# A nanobody against an HPt domain-containing protein, change by change

The starting design was a 113-residue nanobody, modelled against a largely helical face of an HPt domain-containing protein from Citrobacter koseri.

Target sequence: MRVAGELAGVITLPATYFHFRYTGASRCVQGEFIGKLKLRLEQRDRDKVGRMAHRINGGARMMNYTPLKETCEALEVACNNEQDWETIEQLVKCVLEDMVRFNKWLAEKS

Starting nanobody: QVQLVESGGGLVQPGRSLRLSCAASGYSLSTSAMAWYRQAPGKQRELVASIVRETRRIYADSVKGRFTISRDNGKNTVYLQMNSLKPEDTAVYYCNVDYSPYWGQGTQVTVSS

A model of the two together, with the target as the first chain:
Amino acid sequence: MRVAGELAGVITLPATYFHFRYTGASRCVQGEFIGKLKLRLEQRDRDKVGRMAHRINGGARMMNYTPLKETCEALEVACNNEQDWETIEQLVKCVLEDMVRFNKWLAEKS
Amino acid sequence: QVQLVESGGGLVQPGRSLRLSCAASGYSLSTSAMAWYRQAPGKQRELVASIVRETRRIYADSVKGRFTISRDNGKNTVYLQMNSLKPEDTAVYYCNVDYSPYWGQGTQVTVSS
Repeated sequence: MRVAGELAGVITLPATYFHFRYTGASRCVQGEFIGKLKLRLEQRDRDKVGRMAHRINGGARMMNYTPLKETCEALEVACNNEQDWETIEQLVKCVLEDMVRFNKWLAEKS
Repeated sequence: QVQLVESGGGLVQPGRSLRLSCAASGYSLSTSAMAWYRQAPGKQRELVASIVRETRRIYADSVKGRFTISRDNGKNTVYLQMNSLKPEDTAVYYCNVDYSPYWGQGTQVTVSS
């Protein structure tokens, strides 16, 4: 299992300690990000939607949660390629679904 | 030069099945996000299904449970299995790599009694 980069790189902490602290903060931050992602989609601002996908992906990468990493990358790529809003809406929906699953997955690991 | 060739469209009765194929040359599909889009006359192109990378599959709500996207890396081909077809599935279907702005001519699917 690959340990998350910056937090595990220099000082080796037990995975359970890091996971417990991060999962609590991550669920709180992810809830805030859900609201912001929906708002930015509503405003039809591709750049802000893509940047929010990038930020959400940070948490998914930290915890190595592959489904959310993949959907966030897809959403960011679609925004950078200026895809139509029906595509971006569908990808945002998938990101939101995966965020709910990610939060459940984080809770189960604690 | 990358080439994507869509095939497998046709005229079918409601309730029947079709399998669309998207074969690539000059580009490996194994690590790319692959997608099927469709566009009905007078409507905007919509994402139907996607293999995002390795694990995540995405489907439009209107096709969930009926359509299945799959990839055969040995043939460098992506498929869309379309079961229980409905008249509202009538459209030109397009294969797309990495949600790019590049589009081929697509393959026509017509569902009519």

Numbering runs sequentially along each chain, without an antibody numbering scheme. The nanobody's CDR2 gathered around target E70, with salt bridges from binder R53 to target E73 and from binder R56 to target D98. In CDR3, Y99 rested against target A74, A78 and L91, while the loop's backbone hydrogen-bonded to target N81 and Q83. Framework residues Y37, L47 and D61 met target T87, Q90 and K93, respectively.

Every structure and outcome here is a computer prediction, and none has been confirmed by experiment. Each round altered the best design so far, called the reference, and was compared with it.

## Round 1: S100R and P101N

With S100R and P101N in CDR3, the design ranked higher and became the reference. Binder R100 kept serine's backbone hydrogen bond to target Q83. Proline had only grazed target N81, whereas N101 hydrogen-bonded to that residue's backbone, and binder Y99 gained contact with target Q83. Asparagine can donate hydrogen bonds that proline cannot, which may have helped, but the two changes were not separated.

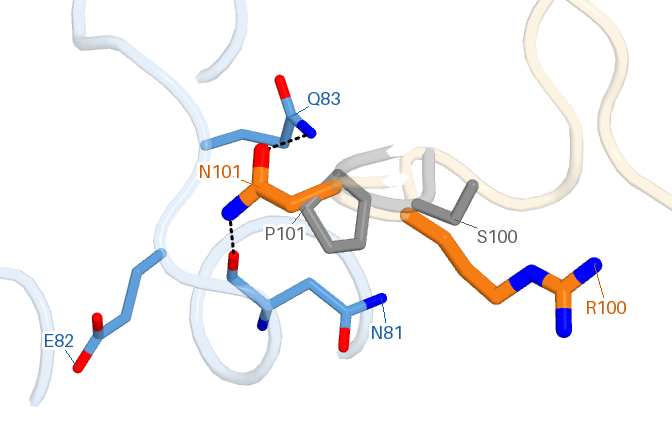
S100R and P101N near target N81, E82 and Q83, with old side chains in gray, new ones in orange and target residues in blue. Here and below, any dashes link polar atoms that lie close in one sampled model; the text follows the consensus of the predictions, so the two can differ.

## Round 2: D98E

D98E, also in CDR3, ranked far lower. The binder's aspartate had made a backbone hydrogen bond to target N81, but with glutamate the nanobody could not be placed reliably. Since the charge was unchanged, the extra length may have disturbed the loop, though a backbone contact alone does not explain so large a drop.

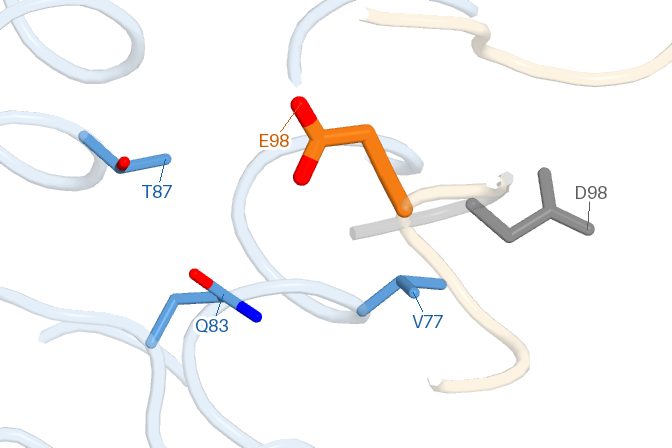
D98E overlaid on the reference pose, with target V77, Q83 and T87.

## Round 3: R100N and N101K

Combining R100N with N101K underperformed badly in silico. These binder positions had bonded to target Q83 and N81, and the variant had no dependable binding pose. Lysine might be too long to reproduce asparagine's bond to the target backbone, but either change could have been responsible.

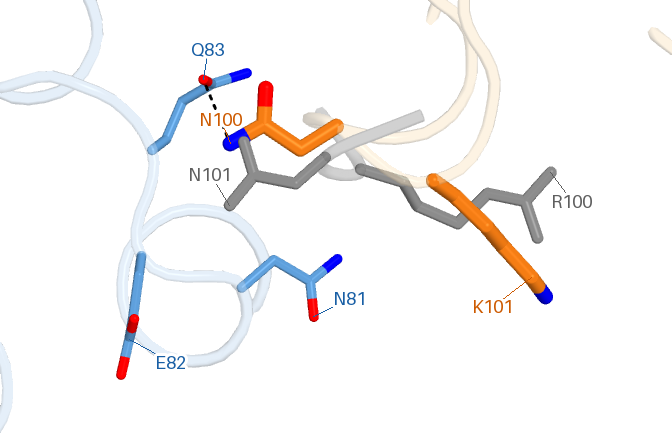
R100N and N101K beside target N81, E82 and Q83.

## Round 4: Y99E

On its own, Y99E ranked far worse. The CDR3 tyrosine had lain against target A74, A78, Q83, T87 and L91, with its backbone bonded to Q83. Glutamate left the docking uncertain, probably because it replaced a broad ring with a charge that is costly to bury against alanine and leucine.

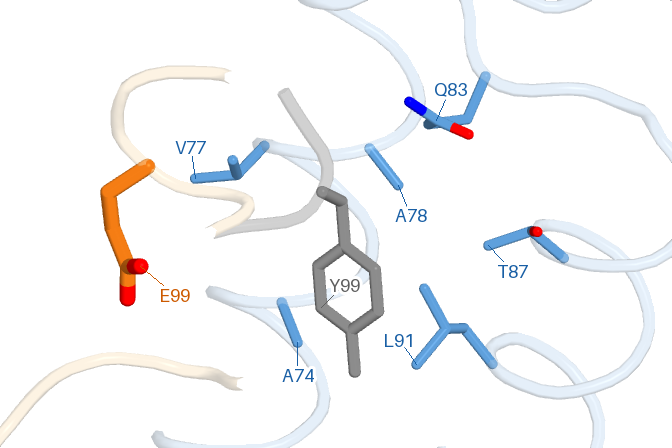
Y99E superimposed on the reference pose, among target A74, V77, A78, Q83, T87 and L91.

## Round 5: Y59L and N101L

The pair Y59L and N101L ranked much lower, and no trustworthy complex emerged. Binder Y59 in CDR2 had only brushed target Q90, while N101 had bonded to the backbone of target N81. A leucine side chain cannot make that bond, a plausible cost, although losing the ring at 59 may also have mattered.

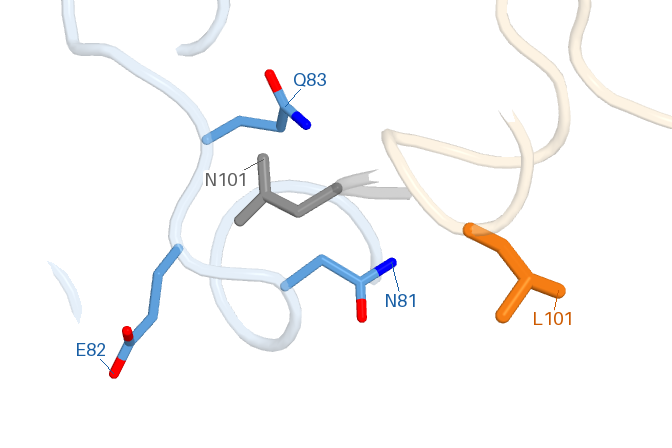
N101L placed on the reference pose, near target N81, E82 and Q83.

## Round 6: T55N and R56Y

T55N with R56Y in CDR2 ranked far below the reference. Binder T55 had hydrogen-bonded to target E70 through backbone and side chain. In the reference, R56 touched target T71 and C94 and formed salt bridges with target E97 and D98. The variant lacked a convincing pose, perhaps because tyrosine cannot pair charges or because asparagine fitted E70 poorly.

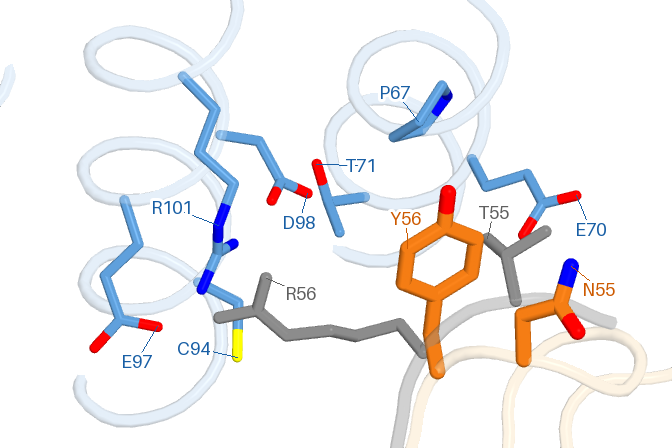
T55N and R56Y on the reference pose, with target P67, E70, T71, C94, E97, D98 and R101.

## Round 7: R56E and Y99N

Together, R56E and Y99N underperformed by a wide margin in silico, with no reliable placement. Glutamate put a negative charge where arginine had paired with target E97 and D98. Asparagine offered a small polar group where tyrosine had covered target A74, A78 and L91. Either mismatch might have been enough.

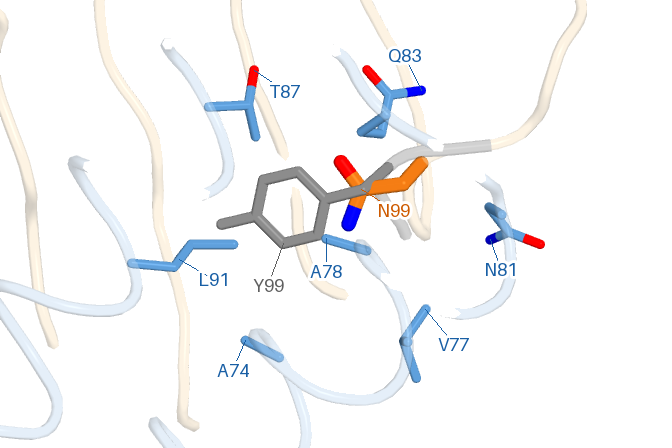
Y99N overlaid on the reference pose, among target A74, V77, A78, N81, Q83, T87 and L91.

## Round 8: R56I

R56I alone ranked lower. The nanobody adopted a different pose, with I56 against target Q90 and L91 and without arginine's salt bridges to target E97 and D98. This suggests that the long, positive side chain helped set CDR2's position, despite the like charge of nearby target R101.

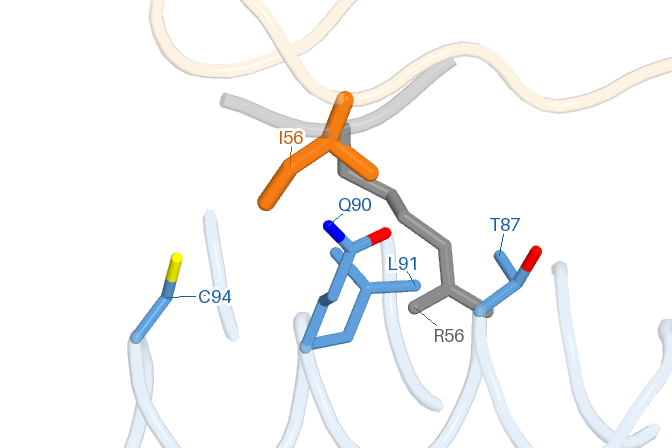
R56I with the old binder laid onto the new pose, beside target T87, Q90, L91 and C94.

## Round 9: V52I and R57S

With V52I and R57S in CDR2, the design ranked about level with the reference, and neither change was kept. Valine had touched target E70, and the larger isoleucine also reached T71 and A74. Binder position 57 had no consistent contact before or after. The contacts do not explain why the extra packing brought no gain.

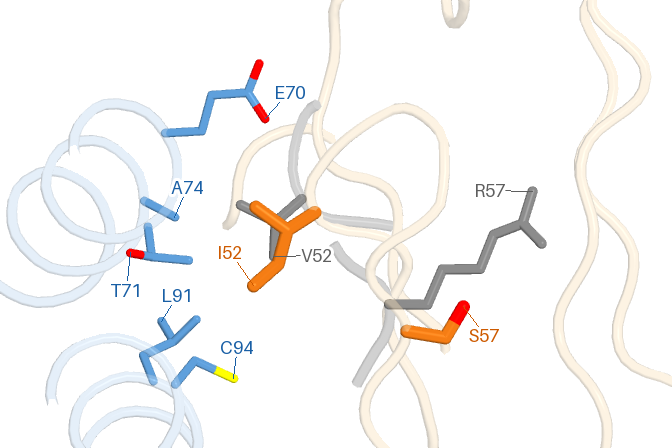
V52I and R57S, with target E70, T71, A74, L91 and C94.

## Round 10: R53E and Y99K

R53E plus Y99K ranked far worse and gave no credible pose. Binder R53 in CDR2 had leaned on target E70 and formed a salt bridge with E73, both of which would be expected to repel glutamate. Lysine at 99 meanwhile brought a charge to the tyrosine's largely nonpolar site, so the blame could not be divided.

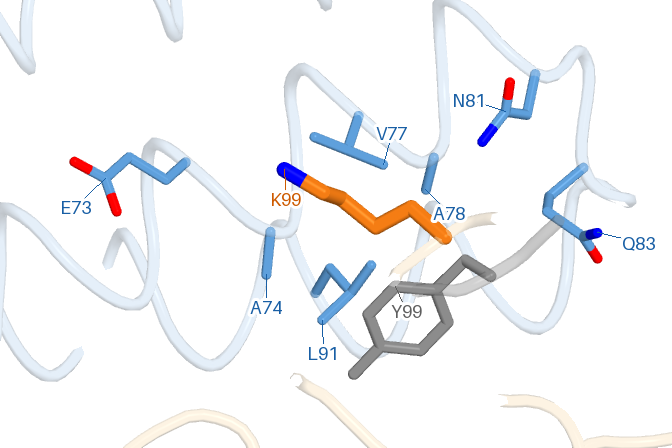
Y99K on the reference pose, among target E73, A74, V77, A78, N81, Q83 and L91.

## Round 11: I58H and Y99E

Pairing I58H with Y99E ranked much lower, with the binding mode unresolved. Binder I58 in CDR2 had supplied a nonpolar contact to target C94. Because Y99E had already caused a large drop alone, this round said little about histidine at 58.

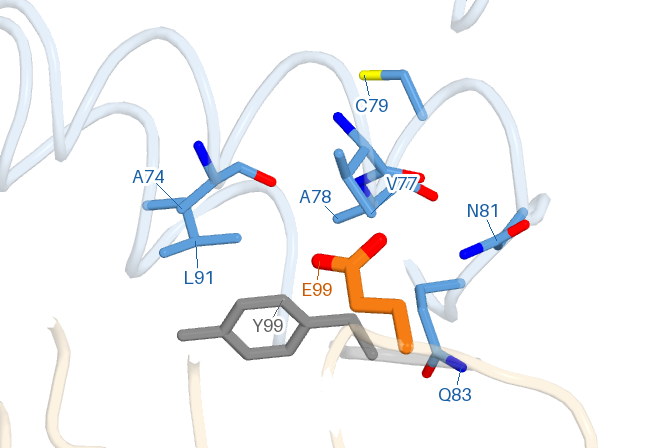
Y99E superimposed on the reference pose, with target A74, V77, A78, C79, N81, Q83 and L91.

## Round 12: Y99L

The single change Y99L underperformed in silico. Leucine retained contact with target A74 and A78 and the backbone bond to Q83, but lost tyrosine's packing against Q83, T87 and L91. Binder L47 gained a backbone hydrogen bond to target Q90. Nonpolar character seemed sufficient to preserve a pose, while the larger ring apparently filled the site better.

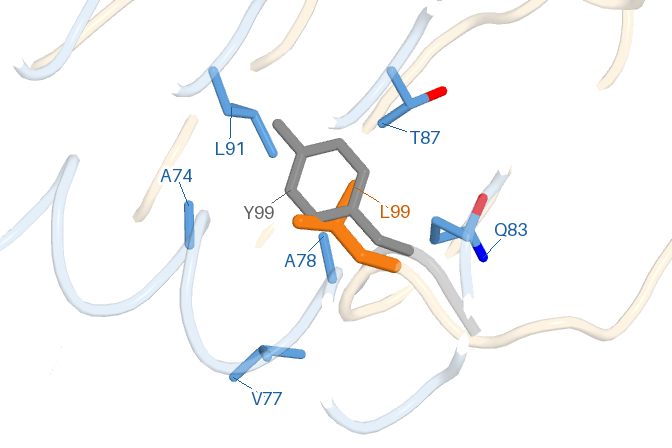
Y99L among target A74, V77, A78, Q83, T87 and L91.

## Round 13: D98P and N101K

D98P with N101K ranked far lower, and the complex could not be modelled with confidence. Both binder positions had hydrogen-bonded to target N81. Proline restricts the backbone and lacks its amide hydrogen, so it may have distorted CDR3. However, N101K had also featured in round 3 and was never tested alone.

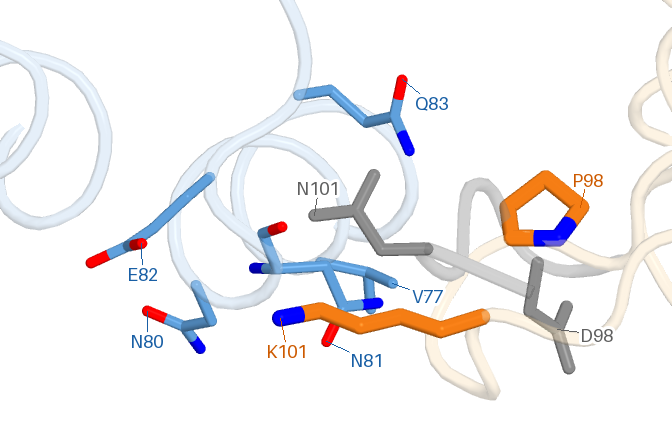
D98P and N101K on the reference pose, near target V77, N80, N81, E82 and Q83.

## Round 14: V52I and Y59F

V52I, this time with Y59F, outperformed the reference in silico, and both changes were carried forward. Isoleucine again extended valine's contact with target E70 to T71 and A74. Phenylalanine, like tyrosine, only skimmed target Q90. Better packing at 52 is a tempting explanation, but the same contacts appeared without a gain in round 9, so the partner change probably mattered in one round or both.

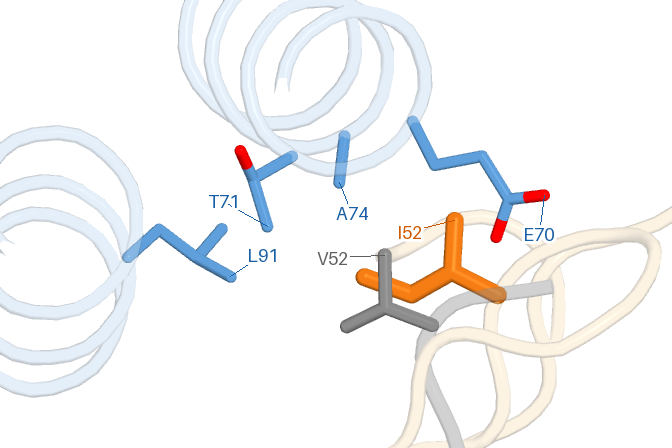
V52I beside target E70, T71, A74 and L91.

## Round 15: F59M and D98E

The combination of F59M and D98E ranked far worse, leaving no well-defined pose. Binder F59 had made slight contact with target Q90, and binder D98 a backbone bond to target N81. D98E alone had produced a similar drop in round 2, so methionine's effect remained unknown.

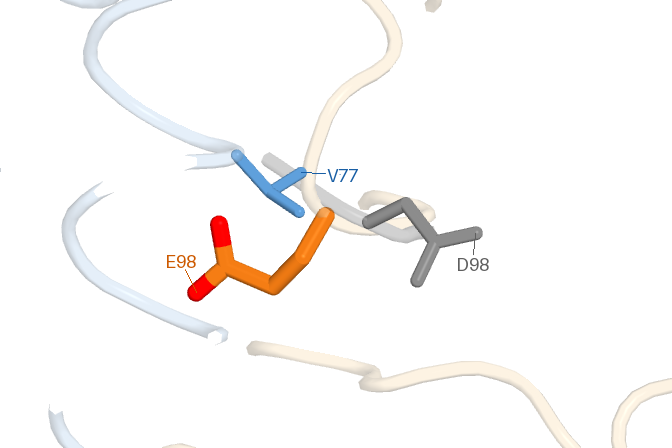
D98E overlaid on the reference pose, near target V77.

## Round 16: A33I

A33I in CDR1 ranked far higher and became the new reference. Alanine had made no lasting target contact, whereas isoleucine settled against target A74 and V77. Binder R53 and T55 also gained backbone hydrogen bonds to target E70, and Y99 gained contact with target T87. The branched side chain probably filled a gap over the nonpolar helix surface and steadied the neighbouring loops.

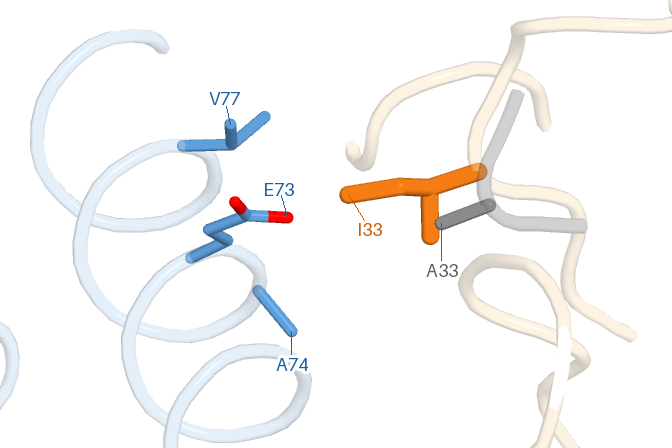
A33I beside target E73, A74 and V77.

## Round 17: R53G and D98S

R53G with D98S ranked lower and was not kept. Glycine hardly reached target E70, giving up arginine's packing and backbone bond there and its salt bridge to E73. Binder I52 also lost contact with target T71. Serine preserved the backbone bond to target N81, so the contacts point toward R53G as the cost, though neither change was isolated.

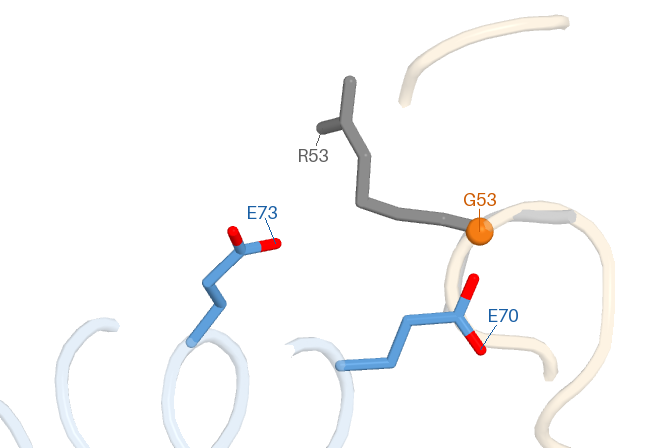
R53G near target E70 and E73.

## The final design and the target's preferences

The best design overall came from round 16 and carried A33I, V52I, Y59F, S100R and P101N. It ranked far higher than the start, with a confidently predicted interface.

Final nanobody: QVQLVESGGGLVQPGRSLRLSCAASGYSLSTSIMAWYRQAPGKQRELVASIIRETRRIFADSVKGRFTISRDNGKNTVYLQMNSLKPEDTAVYYCNVDYRNYWGQGTQVTVSS

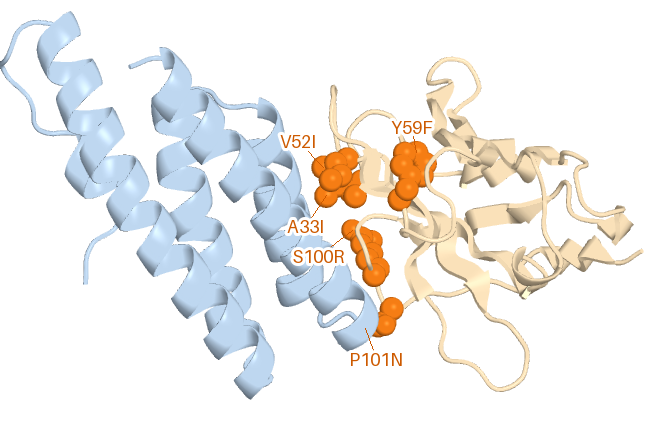
The whole final complex, with the target in pale blue, the binder in pale orange and side chains that differ from the start as orange spheres.

The predictions favor nonpolar coverage of target A74, V77, A78 and L91. The clearest evidence was for isoleucine at binder 33 and tyrosine at 99. I52 added packing nearby, though its separate benefit was unproven.

Around that patch, they favor positive side chains facing acidic ones: binder R56 toward target D98 and, less certainly, R53 toward target E73. CDR2 also held target E70 through backbone bonds and T55. CDR3 met target N81, E82 and Q83 with a short side chain at 98, a backbone bond from R100 and hydrogen bonding from N101. Binder Y37, L47, I58, F59 and D61 completed the interface along target T87, Q90, K93 and C94.

The predictions argue most directly against glutamate at binder 98 or 99, leucine in place of Y99 and isoleucine in place of R56. Other charged or small polar residues at 99, acidic residues at 53 or 56, and lysine or leucine at 101 also look unpromising, but were only tested alongside other changes.